# Mutating a minibinder against a Luteibacter universal stress protein

The binder covers a mixed surface on this universal stress protein from Luteibacter: helices bearing arginines and nonpolar side chains, a hydrophobic strand, and nearby loops.

Target sequence: MFHHLLVATGSHPRSFRAVCAGLRLAWCTGIPVTILFVVDVSPSGGPASQGSSRDAIAAGERLFARARRIAASLRIGCTCRYGFGSDADSVIAEAMATQDCDLLVLPPPPITKPAAREAGCDV

Starting binder, 70 residues: MSDYEKARRRALRILGISEERIDESFSKPNLDEEEPPPYYIIFRRGGKTYQIAIEYDENGRPSMTLRQLN

Backbone model:
Amino acid sequence: MFHHLLVATGSHPRSFRAVCAGLRLAWCTGIPVTILFVVDVSPSGGPASQGSSRDAIAAGERLFARARRIAASLRIGCTCRYGFGSDADSVIAEAMATQDCDLLVLPPPPITKPAAREAGCDV
Amino acid sequence: MSDYEKARRRALRILGISEERIDESFSKPNLDEEEPPPYYIIFRRGGKTYQIAIEYDENGRPSMTLRQLN
Repeated sequence: MFHHLLVATGSHPRSFRAVCAGLRLAWCTGIPVTILFVVDVSPSGGPASQGSSRDAIAAGERLFARARRIAASLRIGCTCRYGFGSDADSVIAEAMATQDCDLLVLPPPPITKPAAREAGCDV
Repeated sequence: MSDYEKARRRALRILGISEERIDESFSKPNLDEEEPPPYYIIFRRGGKTYQIAIEYDENGRPSMTLRQLN
């Protein structure tokens, strides 16, 4: 049984679909949810990197407002956080540890291939 | 039991969700501000990465497909 969901999202297309799935999952489980908006602050950039960070924060605020309206319609609460870093996997891992999350919801991959048969799951 | 029903049962056991709760939660029409389905829950457990795809039949009932991605 999971006890805290983390939804990783950002400014990329389809990122909000993960928020929708995570909020509905939080609704049906009663498990707390944190929505993490990941902001890339790679040092490889010049002045555009600083402008990109402001644009990302503005996008994050719009995303959080959308997410909170959905959560209100479902009568649930959610925590909204920014994560800053140059490596999204590291940002997410730090947030999961800090928020004590044990389930990660990610944006869907752009291409889904048939891979393995039904998994023999450990639960 | 069909292969689908086995996969669905395993996915629900992993998530710790009753079938009734998932149907109730994911059968409601899209709310304002939501994006339309399908939905994906991608998670890790025991060093493995899984994907649960939630798709809808012509009656609006959700169905779940479990895949192991690695």

All structures and binding outcomes here are computed, and none comes from an assay. Each mutant is compared with its parent sequence, the best design so far.

## Phe43 to Thr

Adding Phe43 to Thr to the binder should make binding much weaker. Phe43, on the binder's first strand, rests against target Leu103, whereas the mutant has no reliable placement. Threonine is probably too small and polar to replace the ring.

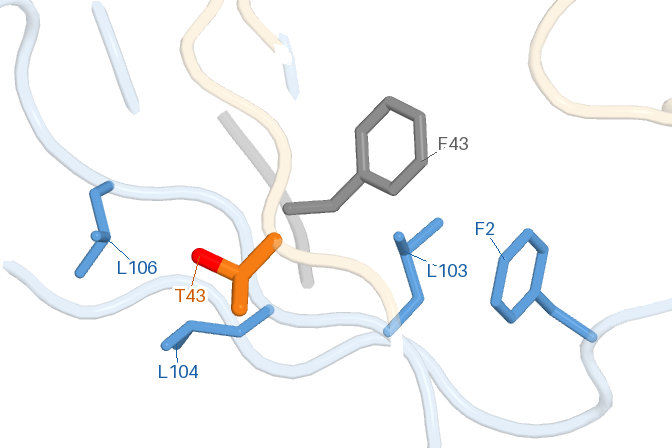
Phe43 to Thr, overlaid on the parent pose, with the old side chain gray, the new one orange, and target Phe2, Leu103, Leu104 and Leu106 blue. Here and below, any dashes link polar atoms that lie close in one sampled model; the description keeps to bonds found in a majority of the models.

## Ile14 to Lys

The mutation under evaluation is Ile14 to Lys, and the result is a far looser predicted binder. Ile14, in the binder's first helix, only grazes target Phe2, yet the mutant cannot be docked convincingly. A charge may be unwelcome in this nonpolar spot.

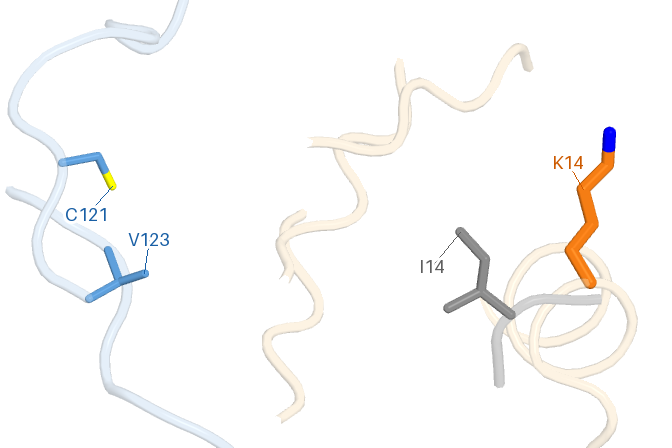
Ile14 to Lys, with target Cys121 and Val123.

## Ser63 to Lys

Per the model, binding after Ser63 to Lys moves sharply downward. Ser63, on the binder's third strand, makes no lasting target contact, and the mutant's pose is uncertain. The contacts do not explain this loss.

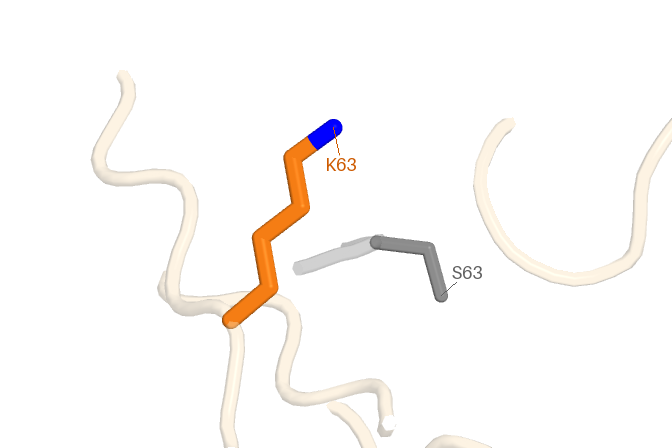
Ser63 to Lys, overlaid on the parent pose, with no target residue close enough to draw.

## Arg45 to Lys

Changing Arg45 to Lys should weaken binding greatly. Arg45, on the binder's first strand, lies against target Phe2, while the mutant finds no dependable pose. Both side chains are positive, so arginine's reach or flat guanidinium group may matter more than charge.

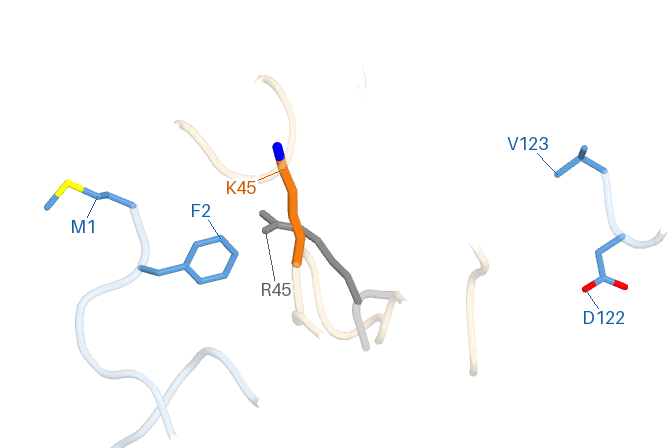
Arg45 to Lys, with target Met1, Phe2, Asp122 and Val123.

## Pro38 to Leu

Next comes Pro38 to Leu, which gives a much looser binder in the prediction. The backbone of this binder loop residue hydrogen-bonds to target Arg17, but the mutant has no clear binding mode. Proline's rigidity may help shape the loop.

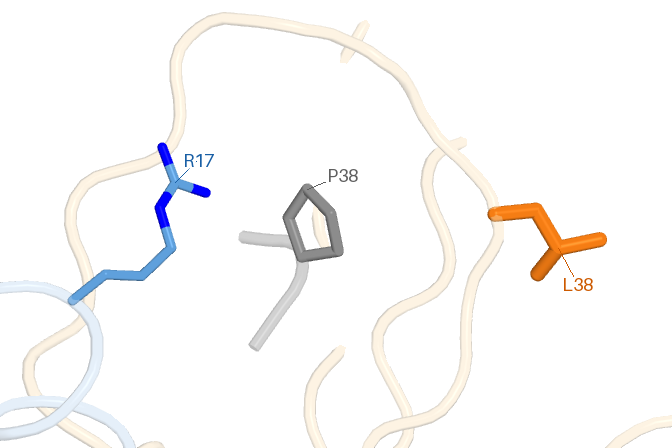
Pro38 to Leu, overlaid on the parent pose, with target Arg17.

## Phe43 to Trp

Modelled binding after Phe43 to Trp falls steeply. The parent's contact with target Leu103 gives way to an unreliable pose. Since both a smaller residue and a larger aromatic fare badly, the position seems to need a close fit.

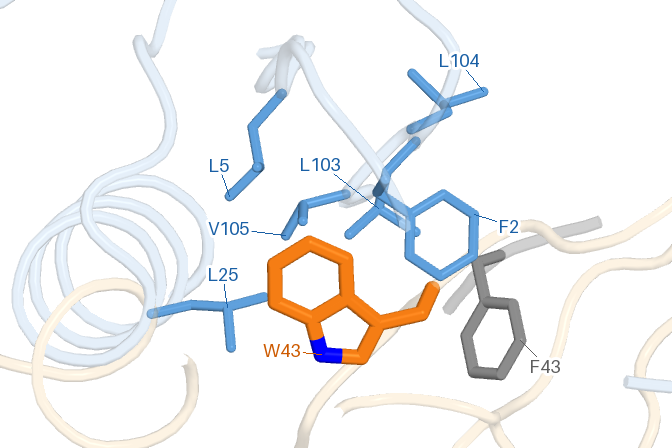
Phe43 to Trp, overlaid on the parent pose, with target residues including Phe2, Leu25 and Leu103.

## Ser25 to Gly, Glu34 to Tyr and Ser63 to Thr

Adding Ser25 to Gly, Glu34 to Tyr and Ser63 to Thr should make binding much tighter. In the binder's second helix, Gly25 keeps a backbone hydrogen bond to target Arg24 but gives up serine's packing against target Trp27 and Cys28. Loop position 34 loses a faint contact with target Arg66, and neither Tyr34 nor Thr63 steadily touches the target.

The binder shifts, bringing its Ile14, Arg21 and Phe26 against target Phe2, Trp27 and Cys28, respectively, while its Leu31 and Pro38 lose contacts. The new seating may explain the gain, but no single mutation can be credited. This mutant becomes the parent sequence.

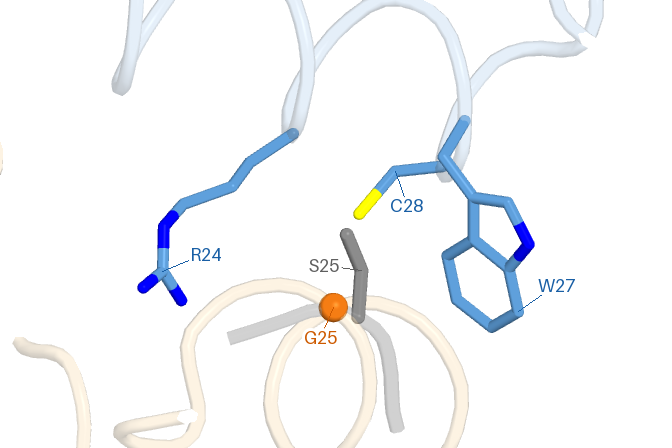
Ser25 to Gly, with target Arg24, Trp27 and Cys28.

## Arg21 to Gln

With Arg21 to Gln under test, the predicted result is a far looser binder than the new parent. Arg21, in the binder's second helix, hydrogen-bonds to the backbone of target Trp27 and leans on Trp27 and Cys28. Glutamine only brushes target Met1, Cys28 and Thr29. The pose shifts and binder Ile14, Ile17 and Glu24 lose packing, so the cost may lie in this wider rearrangement.

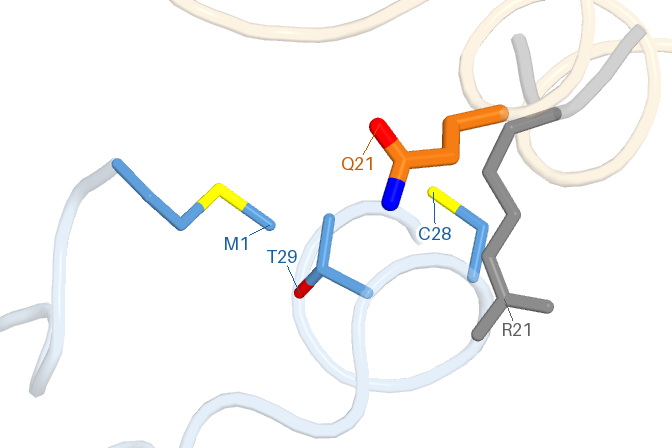
Arg21 to Gln, with the parent overlaid on the new pose, beside target Met1, Cys28 and Thr29.

## Arg45 to Asn

Per the model, binding after Arg45 to Asn moves downward. Arginine's light contacts with target Met1 and Phe2 disappear, plausibly because asparagine is too short. In the shifted pose, binder Glu33 and Glu35 gain salt bridges to target Arg66, apparently without compensating.

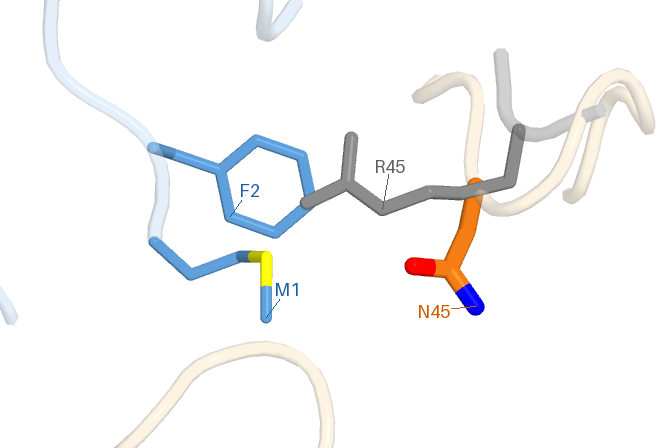
Arg45 to Asn, with target Met1 and Phe2.

## Lys28 to Arg, Glu35 to Ile and Tyr40 to Asn

Introducing Lys28 to Arg, Glu35 to Ile and Tyr40 to Asn should make binding weaker. In the binder's long loop, Arg28 gains packing against target Trp27, but Ile35 merely skims target Cys20, where glutamate lay against Phe16, Arg17 and Cys20. On the binder's first strand, Asn40 keeps the backbone hydrogen bond with target Leu106 but loses tyrosine's contacts with target Pro108 and Pro109. Lost packing is a plausible cause, though the pose shifts and the mutations cannot be separated.

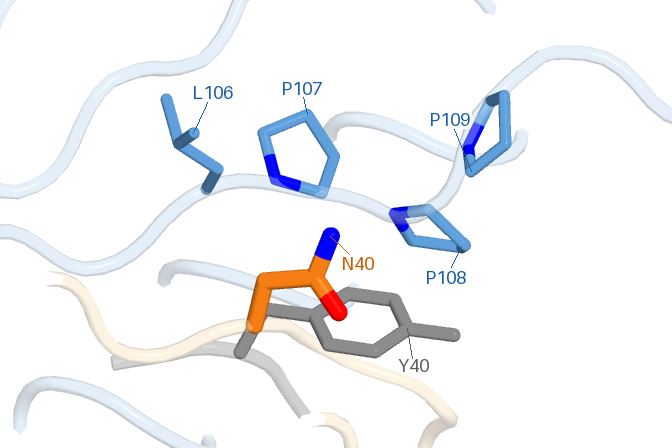
Tyr40 to Asn, with target Leu106, Pro107, Pro108 and Pro109.

## Leu15 to Tyr

The candidate here is Leu15 to Tyr, and it is predicted to bind much more loosely. Leu15, in the binder's first helix, nestles against target Phe2 and Leu103, whereas the mutant cannot be placed with confidence. Tyrosine's larger ring and hydroxyl probably suit this hydrophobic patch poorly.

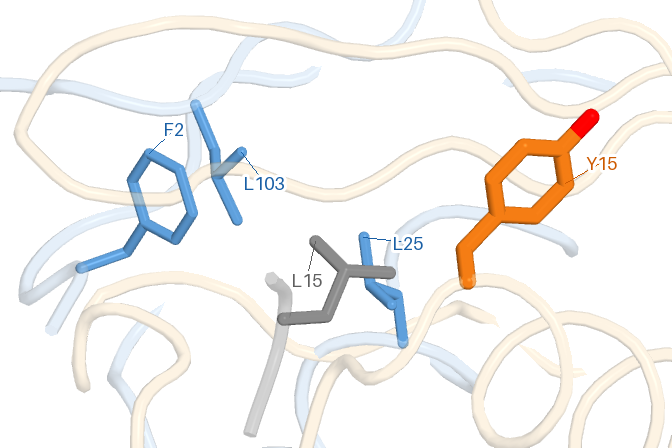
Leu15 to Tyr, overlaid on the parent pose, with target Phe2, Leu25 and Leu103.

## Phe43 to Glu

Computed binding after Phe43 to Glu drops far below the parent's. The ring here contacts target Phe2 and Leu103, and no trustworthy pose emerges without it. Burying a charge is likely costly, and together with threonine and tryptophan, this suggests a need for a nonpolar group of phenylalanine's size.

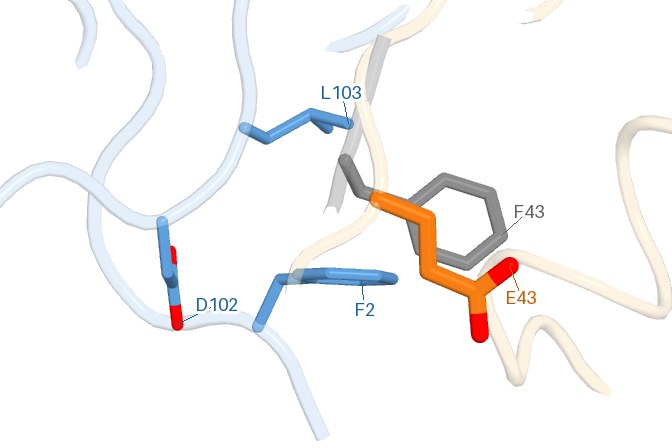
Phe43 to Glu, with target Phe2, Asp102 and Leu103.

## Arg8 to Phe

Changing Arg8 to Phe should make binding tighter. Arg8, in the binder's first helix, has no persistent target contact, whereas phenylalanine settles against target Arg24 and Leu25. The ring probably covers nonpolar surface while removing a positive charge near the target's arginine.

As the pose shifts, binder Leu12, Pro37 and Tyr40 gain contacts with target Cys28, Arg17 and Pro107, respectively, and binder Ile14, Leu15 and Ile17 lose some packing. This mutant becomes the parent sequence.

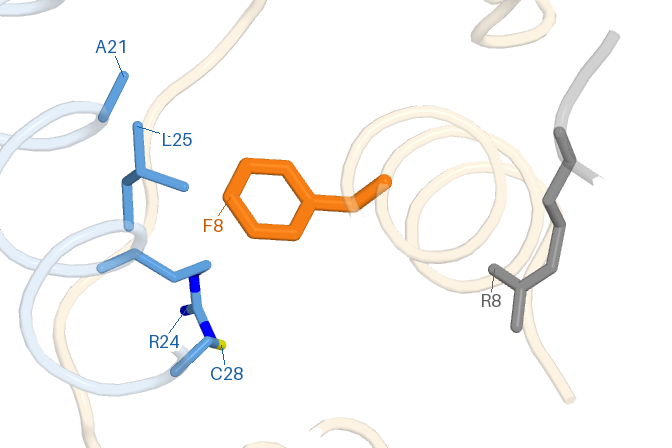
Arg8 to Phe, with the parent overlaid on the new pose, beside target Ala21, Arg24, Leu25 and Cys28.

## Arg21 to Glu

Evaluating Arg21 to Glu gives a binder predicted to be about as tight as the parent. Arginine's hydrogen bond to the backbone of target Thr29 gives way to a glancing contact with target Cys28. New packing by binder Leu15, Ile17 and Lys28 may offset the loss. Glutamine's large penalty arose in a different parent, so this position's importance may depend on context. The parent keeps Arg21.

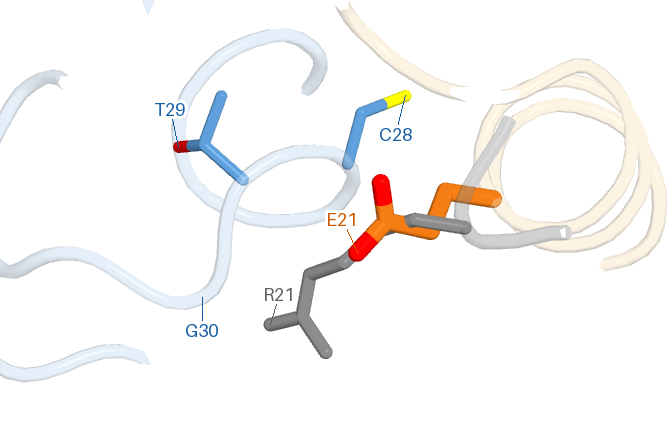
Arg21 to Glu, with target Cys28, Thr29 and Gly30.

## Glu35 to Arg, Pro38 to Lys and Tyr40 to Gln

Per the model, binding after Glu35 to Arg, Pro38 to Lys and Tyr40 to Gln declines. Binder position 35 trades packing against target Cys20 for a slight touch of target Arg17. Binder Lys38 retains target Pro108 but loses Arg17. Binder Gln40 keeps the backbone pairing with target Leu106 and adds a hydrogen bond to the backbone of target Pro107.

The pose shifts, and binder Pro37 and Ile42 lose contacts. Added positive charge, a looser loop or the missing ring could each contribute.

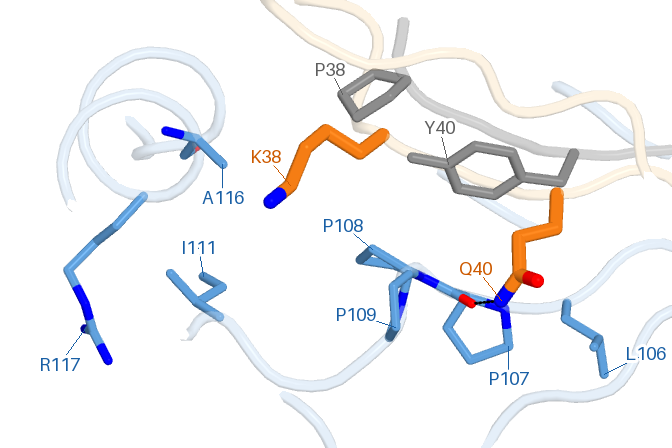
Tyr40 to Gln and Pro38 to Lys, with target residues including Leu106, Pro107, Pro108 and Pro109.

## Pro36 to Arg

Adding Pro36 to Arg should tighten binding. In the binder's long loop, proline only grazes target Arg17. Arginine sits near that like charge but forms a salt bridge with target Asp122, which presumably outweighs the repulsion. Binder Lys28 and Pro29 also gain backbone hydrogen bonds to target Arg24, and binder Leu31 meets target Ile70. The mutation is kept.

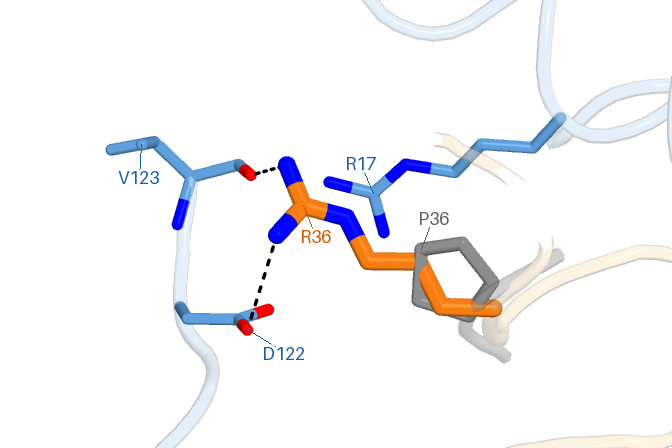
Pro36 to Arg, with target Arg17, Asp122 and Val123.

## The resulting design

The best design carries Arg8 to Phe, Ser25 to Gly, Glu34 to Tyr, Pro36 to Arg and Ser63 to Thr. It is predicted to bind far better than the start, with a confidently modelled interface.

Final sequence: MSDYEKAFRRALRILGISEERIDEGFSKPNLDEYERPPYYIIFRRGGKTYQIAIEYDENGRPTMTLRQLN

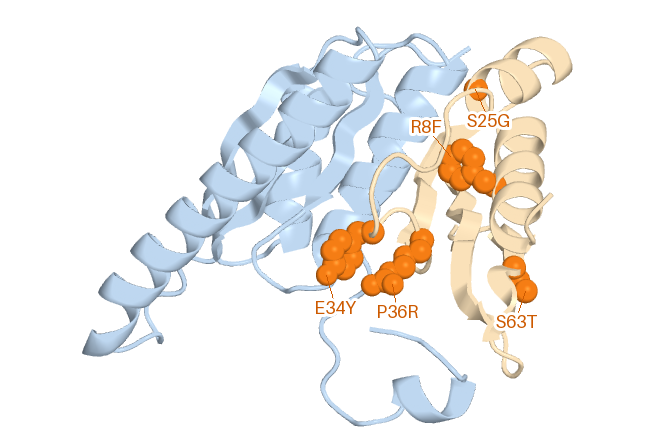
The final complex, with the target pale blue, the binder pale orange, and side chains that differ from the start as orange spheres.

## What this target wants from a binder

The predictions favor well-fitted nonpolar side chains: binder Phe8 against target Arg24 and Leu25, and binder Leu15 and Phe43 against target Phe2. Binder Tyr40 and Ile42 pair backbone to backbone with target Leu106 and Leu104, respectively, and add packing along that stretch.

In the favored design, the binder's long loop supplies complementary charges: Asp32 and Glu33 for target Arg66, Glu35 for target Arg24, and Arg36 for target Asp122. The backbones of binder Gly25, Lys28 and Pro29 also hold target Arg24. Gly25, Tyr34 and Thr63 are supported only as a set.

Within the binder, the predictions argue against resizing or charging Phe43, tyrosine at 15, lysine at 14 or 63, glutamine at 21, and shortening Arg45. They also favor keeping Pro38 and, less certainly, Glu35 and Tyr40, which change only alongside other mutations.